# Reshaping a minibinder against an RNA 2',3'-cyclic phosphodiesterase

The target, an RNA 2',3'-cyclic phosphodiesterase from Candidatus Altarchaeales: MRAFISINSPANISIDFNELAGVKFKAVDNKNIHLTLKFLGEITPKDAEEISNALNFIENGKKFKISLKGISAFPNENYIRVLWIGVAEGNKELCELQKMTDTALKFKFPNEKDFVPHLTIARLKYANNKASLKTFIEKYKNFEFLEFTAEKVSLMKSELRKEGPIYSEIKNFLLKN

The starting 78-residue minibinder: LLTAQEQVTLFLERAVAKGFIPAPDSEWGGSFGPDNPKDEDAPLADTPRGFFRLMVKYAQTPEQRAFYRREYREFLRN

Folding the sequences together gives this model.
Amino acid sequence: MRAFISINSPANISIDFNELAGVKFKAVDNKNIHLTLKFLGEITPKDAEEISNALNFIENGKKFKISLKGISAFPNENYIRVLWIGVAEGNKELCELQKMTDTALKFKFPNEKDFVPHLTIARLKYANNKASLKTFIEKYKNFEFLEFTAEKVSLMKSELRKEGPIYSEIKNFLLKN
Amino acid sequence: LLTAQEQVTLFLERAVAKGFIPAPDSEWGGSFGPDNPKDEDAPLADTPRGFFRLMVKYAQTPEQRAFYRREYREFLRN
């Protein structure tokens, strides 16, 4: 099964993609929008059990505030493959949580290098109108989309369908007050 | 030391210089790699490590793939 570890948004995020004239892209469905801590790739059911046991330390962590702010591009504004929303408040806590997750899972998974908390909103296929794309990014560069409290971390399963990916929770880890 | 983001930027500049991807100021700039990566590979595009793996997997020629693999090894070492 394909799996990842994430913090899911408690609310939908509204993005007006009509402002991206002349850009061919695939928007991430709101039900699939999340903050990925670690991508695990293909795992077995036994791996999922071992991973779940290794992640129990998360339940000793405290809840923290997350603010989603600003649209930017990956890899960069000259070579755009992905549009994402950044994290302002909660960035340090997410990086620390990701580092602890890497440590707990080092028995099977490599560490991430220079983890950057983000929420992917669109994957670009082709951009015929680079000015429209740059204007869109500039308009939303400092826009505040959502604030919420991180209350749980989820081990997620990803299943590919013709309609796109379907995500389901394998196990949840609740943060403390 | 260079951040992962700076390393990806330098990689892309070198790939442009070799003619493996379009220059950013060209009509085709900012549009590179496969038009349809398999949906199973889509999450890889979100991280520097995943981005390198995607470039290697979907390289169009053996010369491109060899260059992308060398750059990926350098990224991992740093």

The binder's first helix lies against target P75 and Y79, and a long loop continues past target R81 and K130. The second helix meets target F39 and R123, the third target F74, and the fourth target K113. All structures are computed, and each binding change reflects a prediction model's assessment of the interface, not a measurement.

## The long loop and second helix

How does I21W, in the binder's long loop, alter the interaction? The predicted interaction is essentially unaltered. Tryptophan keeps isoleucine's contact with target Y79 and reaches R81, but binder F32 stops packing against both, so gains and losses may cancel. The starting design remains the parent sequence, the best so far.

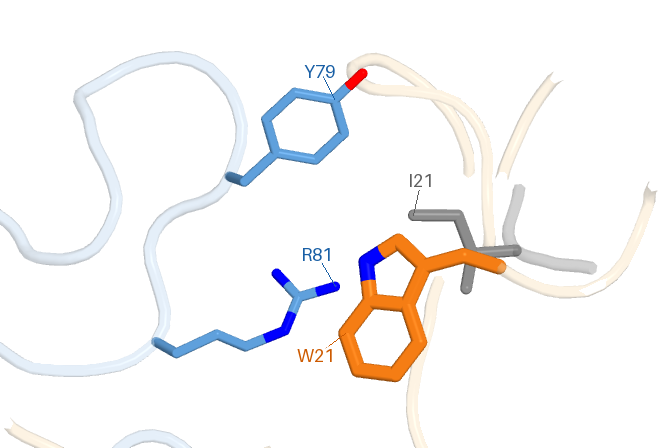
I21W beside target Y79 and R81, with the old side chain gray, the new one orange and target residues blue. Dashes in these pictures mark polar contacts in a single prediction; only those that persist from model to model count as bonds in the text.

Gain, loss or no change from E40I, in the second helix? No real change is predicted. A backbone hydrogen bond to target R2 gives way to packing against R2 and L160. Binder D41 gains a salt bridge to target R2 while binder D39 loses one to target K26, apparently an even trade. The swap is dropped.

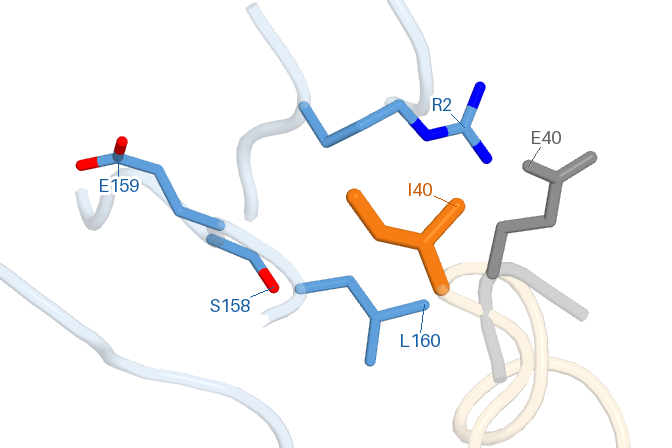
E40I with target R2, S158, E159 and L160.

Suppose the loop carries W28V. Is this candidate a poorer binder? No, it is modelled as about equal, and the parent sequence stays. Tryptophan rests against target Y126, whereas the smaller valine meets neighboring A127.

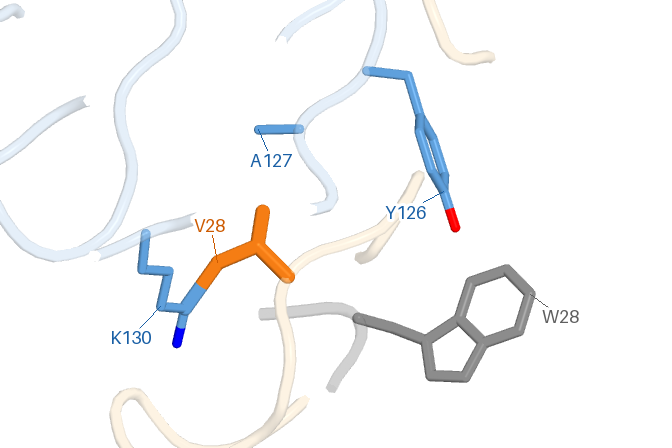
W28V near target Y126, A127 and K130.

Does W28N impair binding? No, predicted binding is left intact. The polar asparagine finds no lasting partner, which suggests that tryptophan's contact with target Y126 is dispensable in this version of the loop. The parent sequence keeps W28.

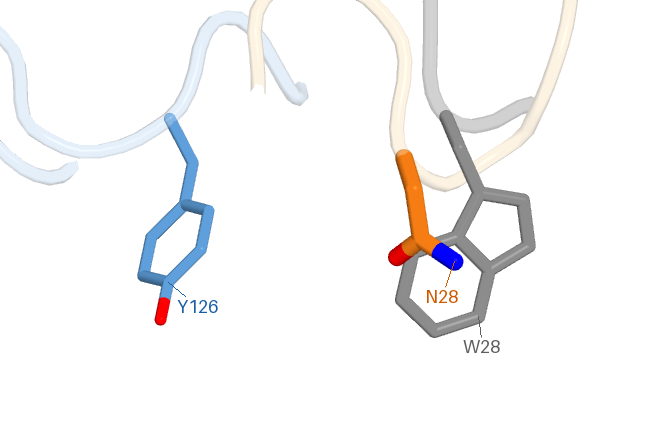
W28N beside target Y126.

Is G30W, further along the loop, likely to compromise the binder's hold? Unlikely; the hold is predicted to tighten. Glycine only grazes target N78, Y79 and I80. Tryptophan lies against target Y79 and R81, and its backbone hydrogen-bonds to R81, although binder F32 loses touch with that tyrosine. A broad indole ring suits both tyrosine and arginine's flat guanidinium group, which may explain the gain. G30W joins the parent sequence.

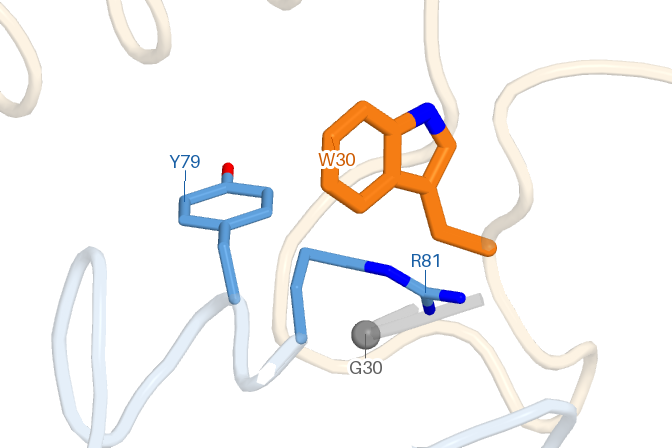
G30W with target Y79 and R81, the old binder laid onto the new pose.

## The first and fourth helices

Assuming a candidate with F75L in the fourth helix is built, does it beat the parent sequence? Probably not; it is predicted to fall short. Phenylalanine packs against target K113 and hydrogen-bonds to it through the backbone. Leucine maintains neither contact, perhaps because it cannot lie along the lysine as the ring does.

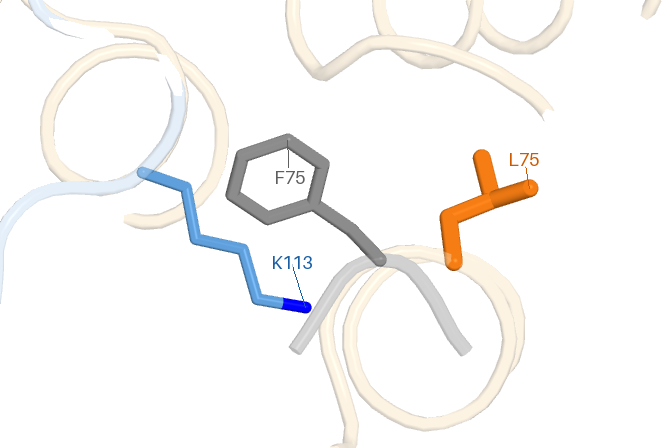
F75L beside target K113.

How does V8W, in the first helix, alter the interaction? The predicted interaction is greatly diminished. Valine sits against target P75, but with tryptophan the binder cannot be placed reliably. The large ring may not fit, though there are no dependable new contacts to confirm this.

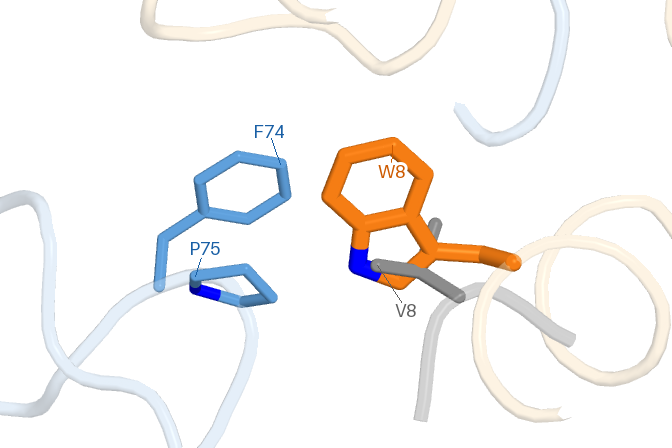
V8W near target F74 and P75.

## Along the loop to the second helix

Gain, loss or no change from the loop swap P24I? A predicted loss. Isoleucine preserves proline's packing against target N78 and Y79 and its backbone hydrogen bond to K130, so the local contacts offer no explanation. Binder G29 does lose its backbone bond to target Y126, hinting that proline's rigidity helps shape the loop.

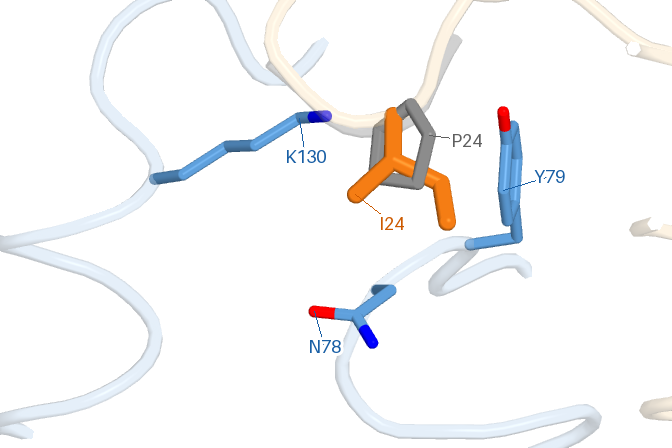
P24I with target N78, Y79 and K130.

Suppose the second helix carries A45F. Is this candidate a poorer binder? Yes, it is expected to be poorer. Alanine only skims target F74 and V82, and phenylalanine merely brushes those two and R123. The added bulk brings no firm packing, but the contacts leave the cause of the loss unclear.

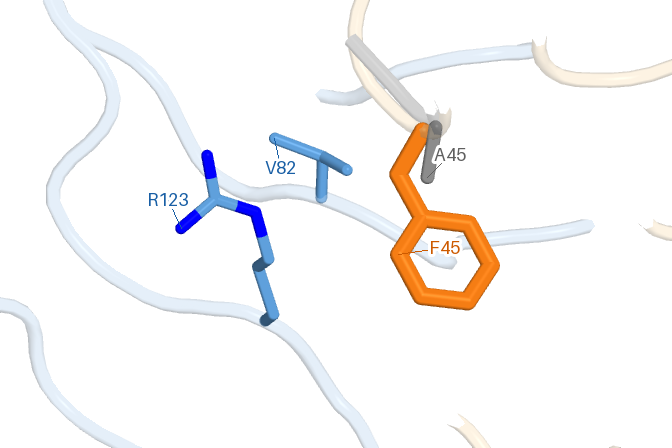
A45F near target V82 and R123.

Does P43E, in the same helix, impair binding? No, computed binding is about the same. Glutamate stays against target F39 and adds a hydrogen bond to Y167, possibly offset by binder D46 losing its salt bridge to target R123. Binder T47 also leaves target E112, as it does with F75L, P24I and A45F, so that change alone is unlikely to explain their losses. The parent sequence still carries only G30W.

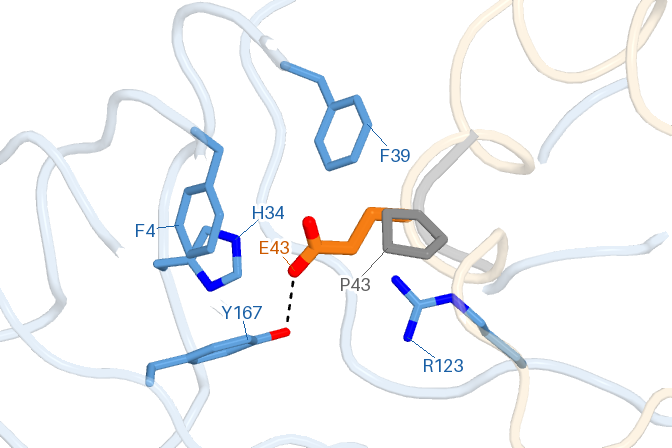
P43E among target F4, H34, F39, R123 and Y167.

## The loop and the outer helices

Is the loop swap G29L likely to compromise the binder's hold? Unlikely; the modelled hold becomes far tighter. Glycine offers just a backbone hydrogen bond to target Y126. Leucine nestles among target Y79, I80, L124, A127 and K130 and forms a backbone-to-backbone hydrogen bond with A127. It plausibly fills a largely nonpolar patch and steadies the loop, where binder E27 and P37 gain backbone bonds to target K130 and K125, respectively. The parent sequence becomes G29L+G30W.

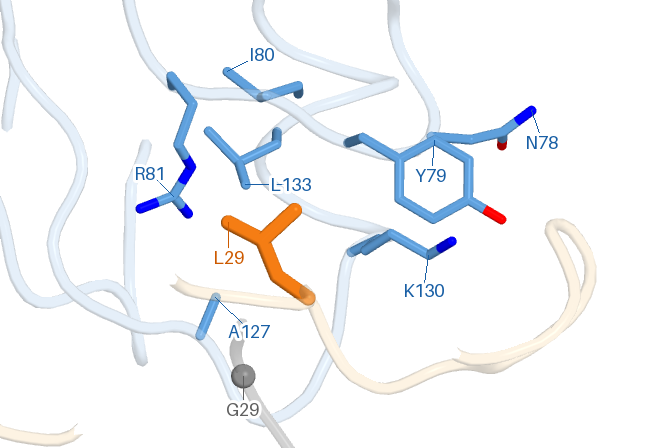
G29L among target residues including Y79, I80, A127 and K130.

Assuming F75L is built into this new parent sequence, does the candidate come out ahead? Probably not; it is predicted to fall far short. Both contacts with target K113 vanish again. Binder L29 also loses target Y79 and I80, suggesting that a disturbance in the fourth helix reaches the loop.

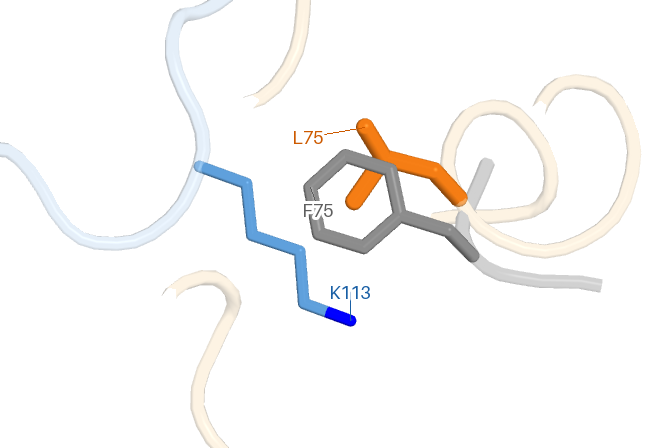
F75L with target K113.

How does W28I alter the interaction? The computed interaction is sharply diminished. Tryptophan now rests against target N128, whereas isoleucine has no stable contact, and binder L29 slips off target Y79 and I80. Since valine and asparagine are tolerated in the starting loop, binder W28 may matter only once its neighbors change. Both the replacement and the parent sequence differ, however, so this remains an inference.

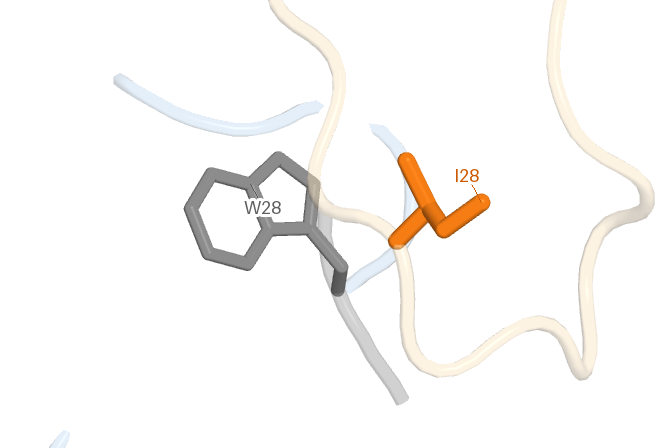
W28I, with the old binder laid onto the new pose.

Gain, loss or no change from L12S, in the first helix? A large predicted loss. Leucine spans target P75 and Y79, while the serine candidate has no trustworthy bound arrangement. A small, polar side chain probably cannot cover those two rings.

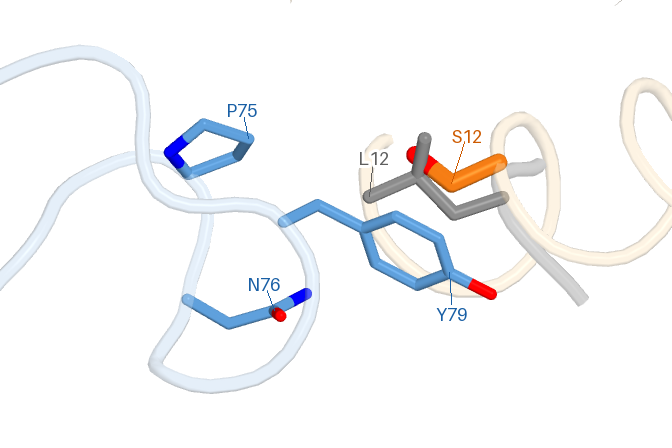
L12S near target P75, N76 and Y79.

Suppose the loop carries P22K. Is this candidate a poorer binder? Yes, a far poorer one by prediction. Proline's backbone hydrogen-bonds to target Y79, and with lysine no convincing complex emerges. Lysine could in principle make the same bond, so lost rigidity or the added positive charge may be responsible.

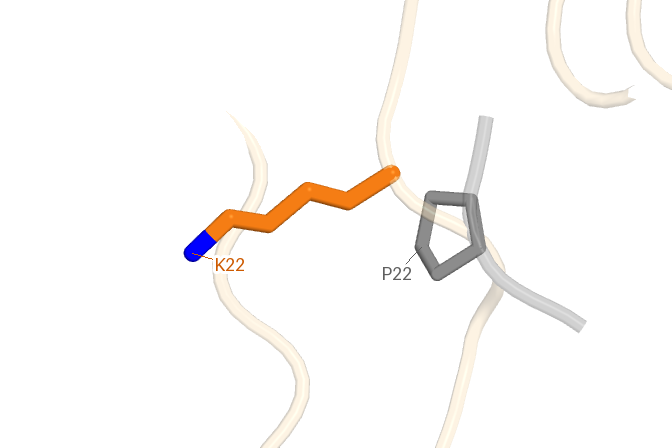
Close-up of the binder's P22K swap.

## The whole interface

The best candidate is G29L+G30W, predicted to bind far better than the starting design: LLTAQEQVTLFLERAVAKGFIPAPDSEWLWSFGPDNPKDEDAPLADTPRGFFRLMVKYAQTPEQRAFYRREYREFLRN

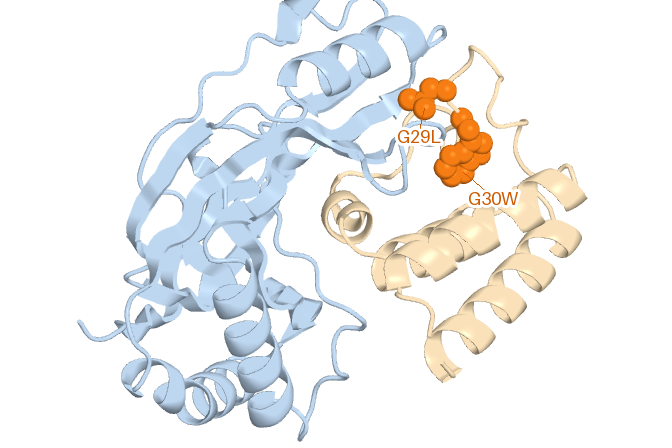
The final complex, with the target pale blue, the binder pale orange and the G29L+G30W side chains as orange spheres.

The predictions favor a binder that surrounds target Y79 with nonpolar side chains: leucine at binder position 29 reaching toward target I80 and L124, tryptophan at 30 alongside target R81, and leucine at 12 bridging to target P75. They also favor phenylalanine at binder position 75 against target K113, loop prolines at 22 and 24, and tryptophan at 28 in the remodelled loop. Binder positions 21, 40 and 43 accept the swaps tried without clear benefit.

On the binder, the predictions argue against large aromatic rings in place of compact V8 and A45, a small polar residue at 12, leucine at 75, and isoleucine at 28 next to L29 and W30.